# Mutating a nanobody against ribosome-binding factor A

The target is ribosome-binding factor A from an unclassified member of the Spirochaetota.

Target sequence: MDYRTQKLEELIKEKLSLLLVKGLKDPRLLDSFITILDVKLARDGRSAKVIISVIGSEKEKSDAIRGFESARGFIQMKIGKELRVKYIPHLYFQLDDETEDRVRLVHRLIELERGEE

Starting nanobody, numbered sequentially: QVQLVESGGGSVQPGGSLRLSCVVSGYTSGITKIGWFRQVPGKGLEWVSGINLVRDATYYADSVKGRFTISQDNAKNTVYLQMNSLKPEDTAMYYCAAQRWDRRLGTFVNYWGKGTQVTVSS

Backbone model:
């Protein structure tokens, strides 16, 4: 694994976690315990998977994903300013393995509505 | 290390009240949230209520709004959950938990108490 890639992944993880502390205002991100478990950058560096843990029921988990999706543009702008990279990767938010199928279905439906690939 | 000790659980009839306490001690610098979760045997954890210490705000799950009140007493390092109008559905093991931002690790660390049983039955 490229050492620079691993460092960028860890930096994104840290900066996103700090935004959860005091930079994000969506109430769906404020009421349960959310942890950024991992960030996996794509080989071309244009996208990243963000794996999150949400402690709670399916409602808290679904709300968290929707909150991150709603705040994606803001998150990418804030992190991009701090990282001094040519491109901030597009962030895809996923729950840990036990709820991954629900997250993928939601993301697929969003992409179809927007025509994004 | 953060330590959480719950107390105040017990058995009550439907419509009754209980007050849970959570004493917080140890290395408490960086705690951002303290809250209550519950678990019925064979089911996953359910978030009940929490205090967000950074935003100075309290939050409740829809199933307990209007019946439960979370509060804190900083002088005693204690968080309370006042549970009124209890229903059989509230029967569960109740856990106090804290989330701390660890500057060295660059991530959140969660801490859990051992739980206190609440049983609501006629």
């Amino acid at each position: 694994m490229d050492y620079r890639t691993q460092k960028l992944e860890e930096l994104i993880k840290e900066k996103l976690s700090l935004l959860l502390v005091k930079g994000l205002k969506d109430p769906r991100l404020l009421d349960s315990f959310i942890t950024i478990l991992d960030v996996k950058l794509a080989r071309d560096g244009r996208s990243a998977k963000v794996i999150i843990s949400v402690i709670g029921s399916e409602k808290e988990k679904s709300d968290a994903i929707r909150g991150f999706e709603s705040a994606r543009g803001f998150i990418q702008m804030k992190i991009g300013k701090e990282l001094r990279v040519k491109y901030i990767p597009h962030l895809y938010f996923q729950l840990d393995d036990e709820t991954e199928d629900r997250v993928r279905l939601v993301h697929r439906l969003i992409e179809l509505e927007r025509g994004e690939e | 290390q953060v330590q959480l000790v719950e107390s105040g659980g017990g058995s009550v009839q439907p419509g009754g009240s209980l007050r849970l306490s959570c004493v917080v001690s140890g290395y408490t610098s960086g705690i951002t949230k303290i809250g209550w979760f519950r678990q019925v045997p064979g089911k996953g954890l359910e978030w009940v209520s929490g205090i967000n210490l950074v935003r100075d705000a309290t939050y409740y799950a829809d199933s307990v709004k209007g019946r439960f009140t979370i509060s804190q007493d900083n002088a005693k390092n204690t968080v309370y959950l006042q549970m009124n109008s209890l229903k059989p559905e509230d029967t569960a093991m109740y856990y106090c938990a804290a989330q701390r931002w660890d500057r060295r690790l660059g991530t959140f660390v969660n801490y859990w108490g051992k739980g206190t049983q609440v049983t609501v039955s006629s």

All structures and binding effects here are model predictions, and experiments might show otherwise.

## Round 1: A98W

Binder Ala98, in CDR3, only grazes target Phe33. With A98W, predicted association is disfavored relative to the starting design, which remains the reference. Tryptophan makes the same marginal contact, so it probably adds bulk without burying useful surface.

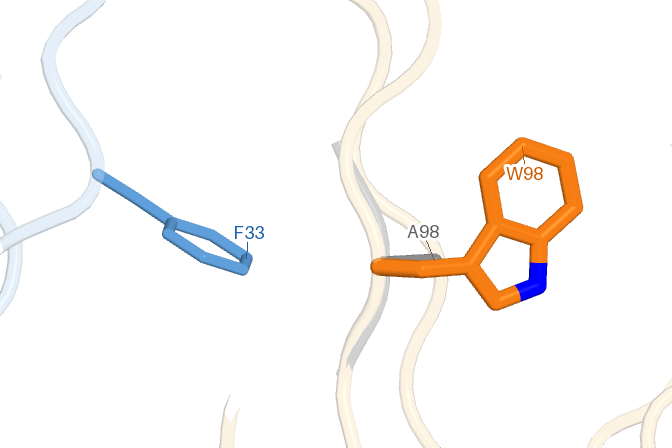
A98W near target Phe33, with the old binder laid onto the new pose, the old side chain gray, the new one orange and the target blue. Throughout, dashed lines are the polar contacts of just the one model drawn; a bond that most other predictions lack is treated as absent in the text.

## Round 2: R100K

Binder Arg100, in CDR3, has no persistent partner on the target. The mutant is predicted to perform like the reference and is not kept. Lysine finds no partner either and preserves the charge, so the target presumably sees little difference.

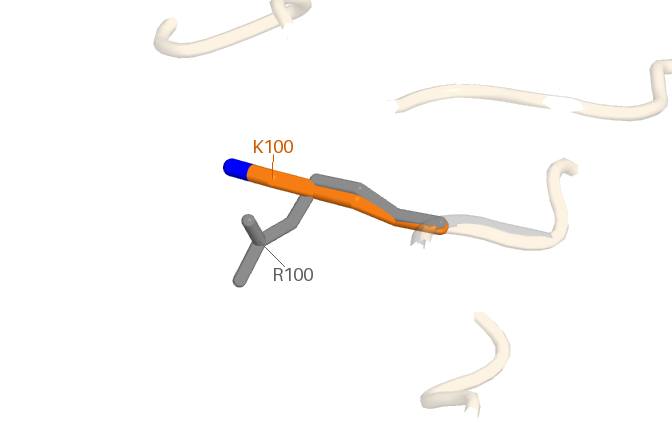
R100K, with no target residue near enough to draw.

## Round 3: N52G/Q99F

Binder Asn52 in CDR2 hydrogen-bonds to the backbone of target Leu30. In CDR3, Gln99 lies against target Phe33 and bonds to the target's Ile34 backbone and Thr35. The computed outcome is a large loss, and the mutant cannot be placed reliably. Neither new side chain can form hydrogen bonds, a likely cause, though the two effects cannot be separated.

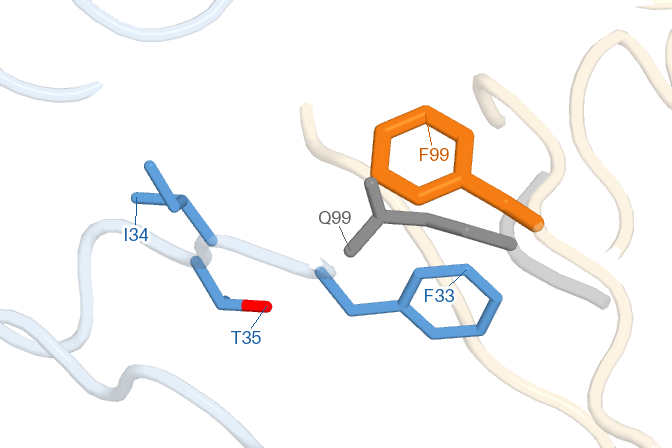
Q99F laid onto the earlier pose, beside target Phe33, Ile34 and Thr35.

## Round 4: K33F/N110Y

Binder Lys33 in CDR1 bonds to the target backbone at Leu30 and Ser32 and leans on target Phe33. Asn110 in CDR3 skims target Phe33, Thr35 and Ile55. For this pair, modelled association is strongly disfavored, and no dependable pose emerges. Losing the lysine's amine, a good donor to backbone carbonyls, may be responsible, as may crowding by the tyrosine.

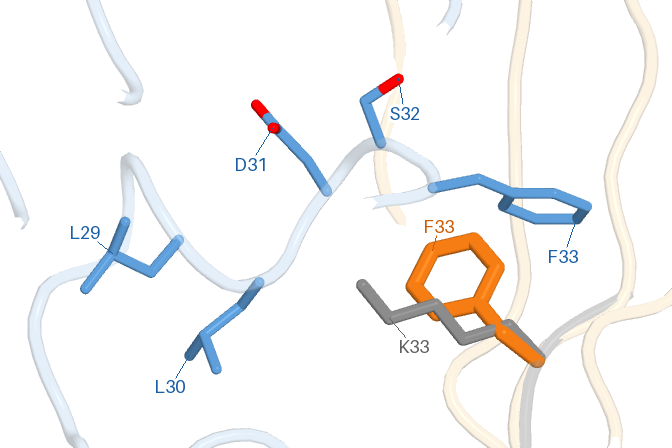
K33F laid onto the earlier pose, with target Leu29 through Phe33.

## Round 5: G106S/F108W

In the binder's CDR3, Gly106 brushes target Glu14 and Ser17, while Phe108 covers target Ser17, Leu20, Val21 and Thr35. The mutant is predicted to underperform the reference badly. Ser106 meets target Glu14. Trp108 bonds to the target's Ser17 backbone and retains Val21, but leaves Leu20 and Thr35. The indole may fit poorly between helix and strand, or serine may restrict the loop.

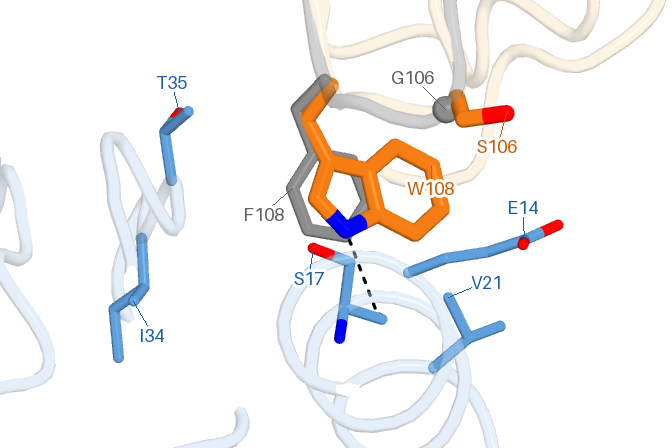
G106S/F108W with target Glu14, Ser17, Val21, Ile34 and Thr35.

## Round 6: D102S/R103P

Neither Asp102 nor Arg103 in the binder's CDR3 contacts the target consistently. The predicted outcome is an improvement, and this design becomes the reference. Ser102 and Pro103 make no lasting contact either, so contacts do not explain the gain. Proline might stiffen the loop usefully, but either mutation could be responsible.

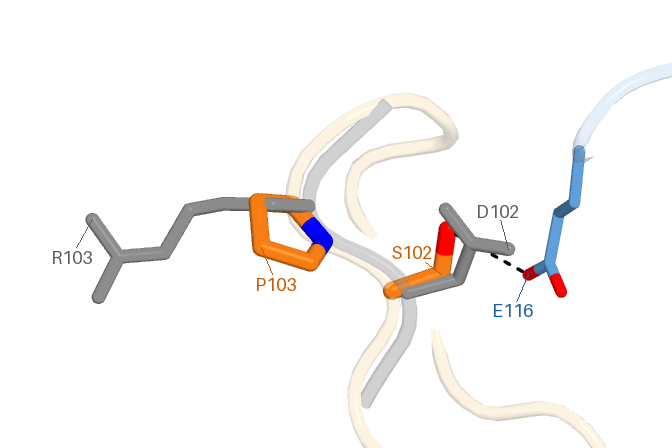
D102S/R103P with target Glu116.

## Round 7: N110V

Binder Asn110 sits at the fringe of target Phe33, Thr35 and Ile55. With N110V, computed association is disfavored relative to the reference. Valine settles against target Phe33 and Ile55, but binder Gln99 loses its hydrogen bond to target Thr35. The extra nonpolar contact apparently fails to pay for disturbing that polar neighbor.

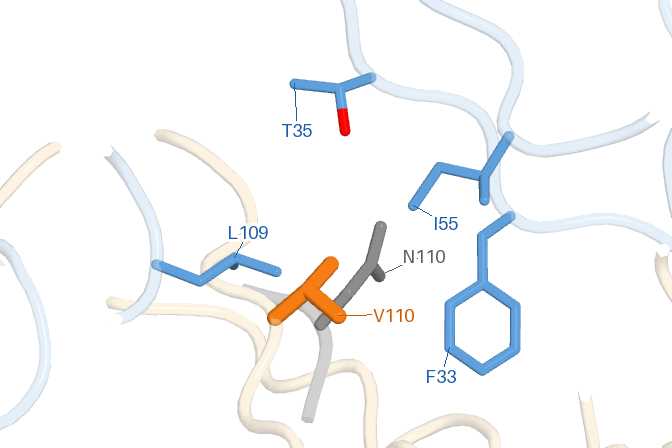
N110V among target Phe33, Thr35, Ile55 and Leu109.

## Round 8: T32P/R104S

Binder Thr32 in CDR1 rests on target Val21, and Arg104 in CDR3 lies against target Glu116. The mutant is expected to underperform the reference. Pro32 keeps its contact, but Ser104 has none, and binder Phe108 leaves target Leu20. New hydrogen bonds, from binder Arg55 to the target's Lys22 backbone and from the binder's Leu105 backbone to target Lys13, seem not to compensate.

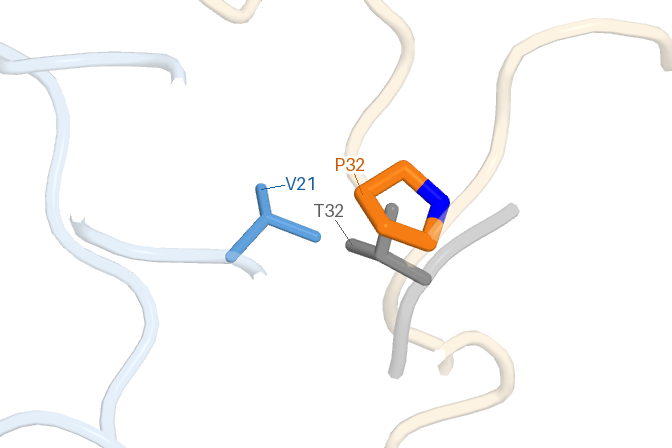
T32P beside target Val21.

## Round 9: I34V/G35L

Binder Ile34 and Gly35, in CDR1, make only glancing contact with target Phe33. The modelled result is a large loss of engagement, with no trustworthy placement. Leucine may need room that only a tiny residue leaves, although the valine's share is unknown.

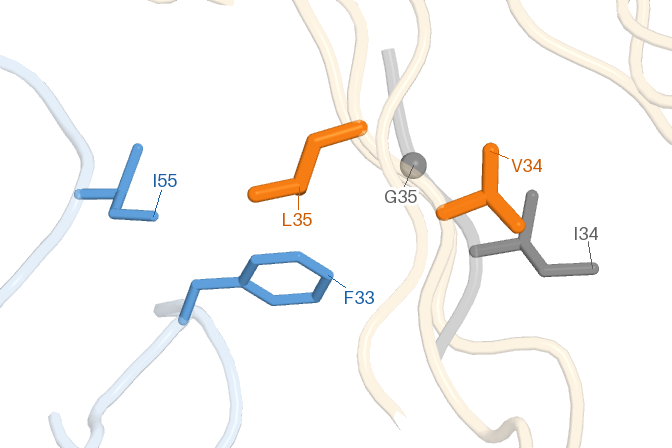
I34V/G35L with target Phe33 and Ile55.

## Round 10: K33F/A97F

Binder Lys33 holds the target backbone at Leu30 and Ser32, and both it and CDR3's Ala97 touch target Phe33. Predicted association is strongly disfavored, and the pose is unresolved. This echoes round 4 and casts suspicion on K33F, but a ring replacing Ala97 could also crowd target Phe33.

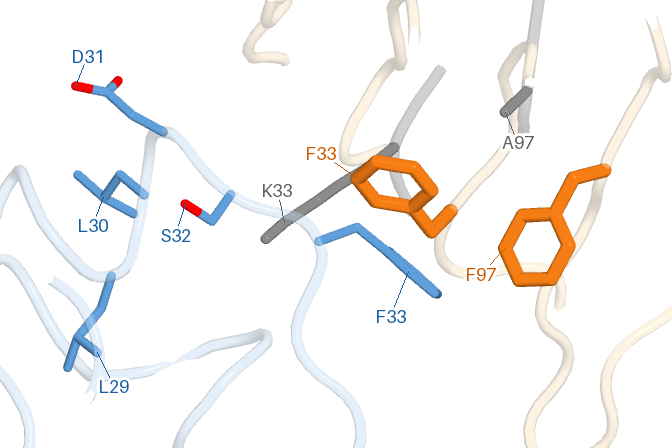
K33F/A97F with target Leu29 through Phe33.

## Round 11: F108M/V109K

Binder Phe108 now contacts target Ser17, Leu20 and Val21, while its neighbor Val109 has no regular partner. The mutant is predicted to match the reference, which stands. Met108 touches target Val21 and Thr35, and Lys109 remains free. Binder Trp101 trades target Glu14 for Val21, and binder Lys114 approaches the like-charged target Arg114. A flexible hydrophobic chain seems an adequate substitute for the ring.

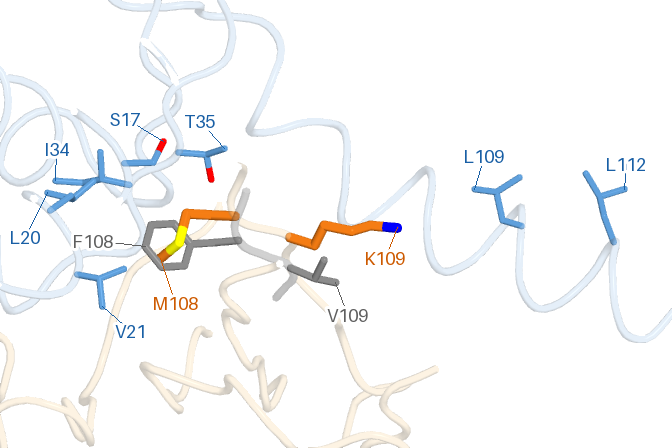
F108M/V109K with target residues including Ser17, Leu20, Val21 and Thr35.

## Round 12: K33E/N110H

This pair reverses the charge of binder Lys33, the donor to the target's Leu30 and Ser32 backbone, and replaces Asn110 at the edge of target Phe33, Thr35 and Ile55. The computed outcome is a loss. Glu33 still touches target Phe33 but forfeits the backbone bonds, as expected of a carboxylate. His110 contacts target Phe33 and Ile55, while binder Gln99 loses its bonds to target Ile34 and Thr35. As with valine, closer packing at 110 may come at Gln99's expense.

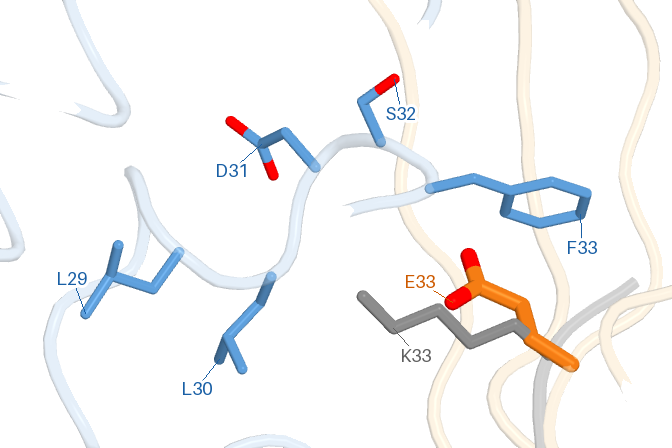
K33E with target Leu29 through Phe33.

## Round 13: R55I

Binder Arg55, in CDR2, bonds to the target backbone at Val21 and Leu24 and lies along target Leu30. With R55I, predicted association is on par with the reference, so arginine stays. Isoleucine gives up those contacts and meets target Lys22 instead, suggesting that nonpolar contact can replace these hydrogen bonds.

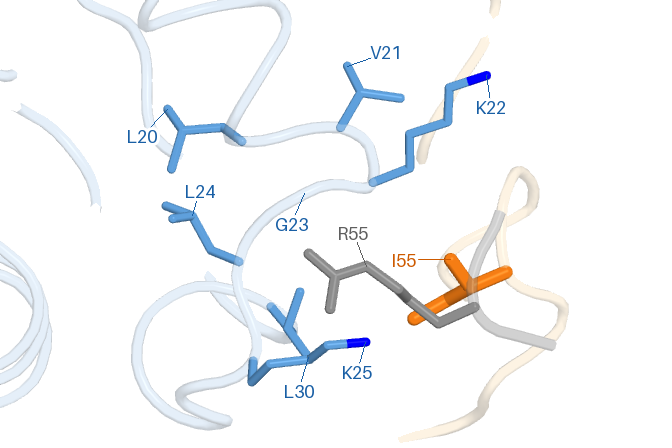
R55I with target Leu20 through Lys25 and Leu30.

## Round 14: W101Y

Binder Trp101, in CDR3, lies across Glu14, Ser17 and Leu18 of a target helix. The mutant is predicted to outperform the reference and replaces it. Tyr101 keeps target Ser17 and Leu18 and exchanges Glu14 for Val21. The smaller ring plausibly sits better on the helix's hydrophobic stretch.

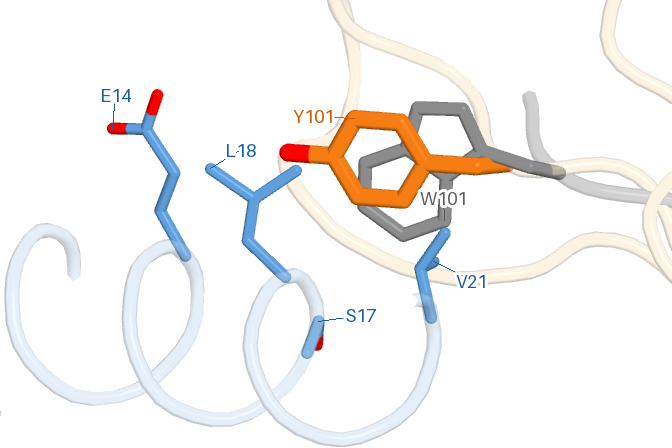
W101Y against target Glu14, Ser17, Leu18 and Val21.

## Round 15: R55W/Y101I

Binder Arg55 engages the target's Leu24 backbone and Leu30, and binder Tyr101 covers target Ser17, Leu18 and Val21. Modelled engagement is essentially unchanged, and the reference stays. Trp55 rests on target Lys22 and Leu30, while Ile101 retains only Val21. Binder Lys33 gains contacts with target Leu29 and Leu30, and binder Phe108 with target Ile36. These gains may offset reduced coverage of the helix.

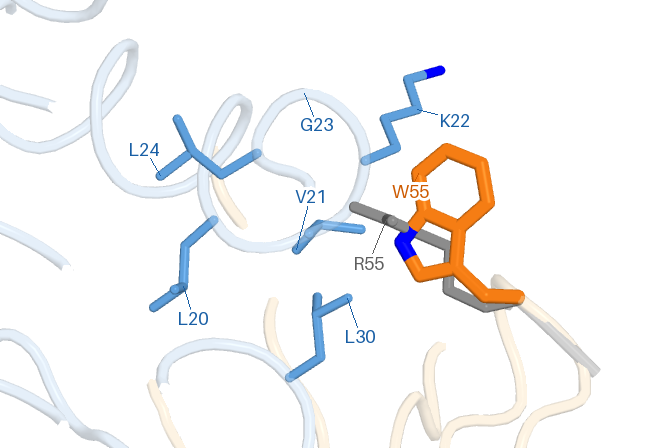
R55W with target Leu20 through Leu24 and Leu30.

## Round 16: I34L/F108L

Binder Ile34 grazes target Phe33, and binder Phe108 spans target Ser17, Leu20, Val21 and Thr35. For this pair, predicted association is favored, and both mutations carry forward. The pose shifts, with binder Leu34 still marginal. Leu108 nestles against target Leu20 and Val21, and its backbone bonds to target Thr35. Binder Thr107 gains a bond to target Ser17, although Gln99 releases target Thr35 and Tyr101 leaves target Val21. The smaller residue at 108 may let CDR3 reseat, but Leu34 could contribute from within the fold.

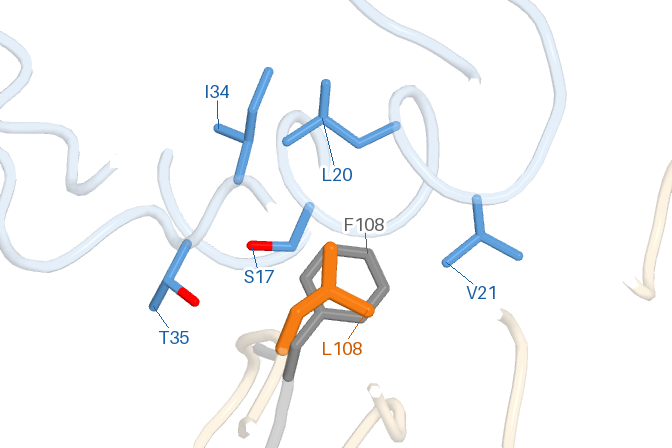
F108L with target Ser17, Leu20, Val21, Ile34 and Thr35.

## Round 17: Y59S/L108I

Binder Tyr59 in CDR2 touches target Asp31, while Leu108 engages target Leu20, Val21 and Thr35. The mutant is predicted to underperform the reference. Ser59 keeps its contact, and Ile108 touches target Ser17, Leu20 and Val21 but lacks the backbone bond to Thr35. Binder Gly106 and Thr107 lose their bonds to target Ser17. Isoleucine's branching near the backbone may distort the loop, though removing the tyrosine ring could also matter.

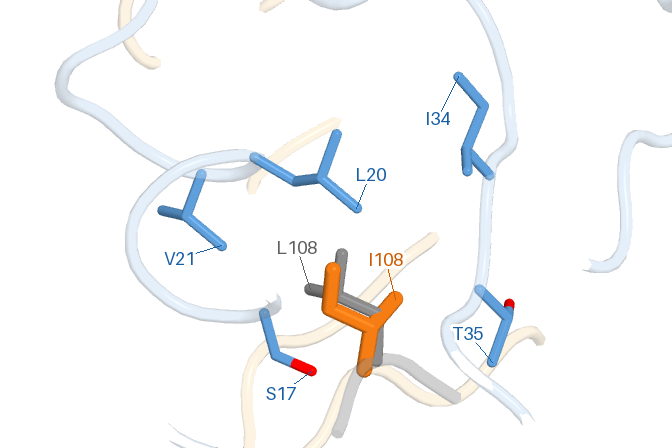
L108I with target Ser17, Leu20, Val21, Ile34 and Thr35.

## The resulting design

The best design comes from round 16 and carries I34L/W101Y/D102S/R103P/F108L. It is predicted to bind far better than the start, with a confidently modelled interface.

Final sequence: QVQLVESGGGSVQPGGSLRLSCVVSGYTSGITKLGWFRQVPGKGLEWVSGINLVRDATYYADSVKGRFTISQDNAKNTVYLQMNSLKPEDTAMYYCAAQRYSPRLGTLVNYWGKGTQVTVSS

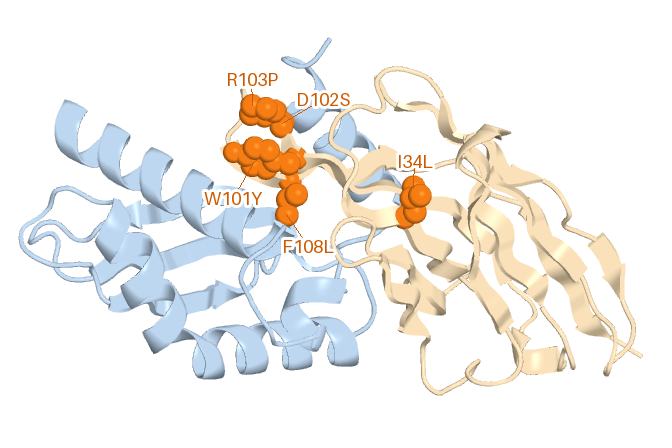
The final complex, with the target pale blue, the binder pale orange and side chains that differ from the start as orange spheres.

## What this target wants

The predictions favor enclosing target Phe33 with binder Lys33, Phe37, Ala97 and Gln99, while framework Phe37 and Trp112 cover target Ile55. They also favor side chains that hydrogen-bond to the nearby target backbone: Lys33 and Asn52 to Leu30, and Gln99 to Ile34.

Along the target helix from Ser17 to Val21, moderate size is preferred. Tyrosine beats tryptophan at binder position 101, the only gain traced to a single mutation. Leucine at 108, alongside Leu34, accompanies hydrogen bonds from binder residues 106 to 108 to target Ser17, Thr35 and Ile36. The binder's Ser102 and Pro103 are favored as a pair, and in the final model its Arg100, Ser102 and Arg104 gather around target Glu116. Binder position 55 appears tolerant.

The predictions argue against tryptophan at binder position 98 and valine at 110. With less certainty, since these mutations came in pairs, they discourage removing the donors at 33, 52 and 99, adding bulk at 35 or 97, and placing tryptophan or isoleucine at 108.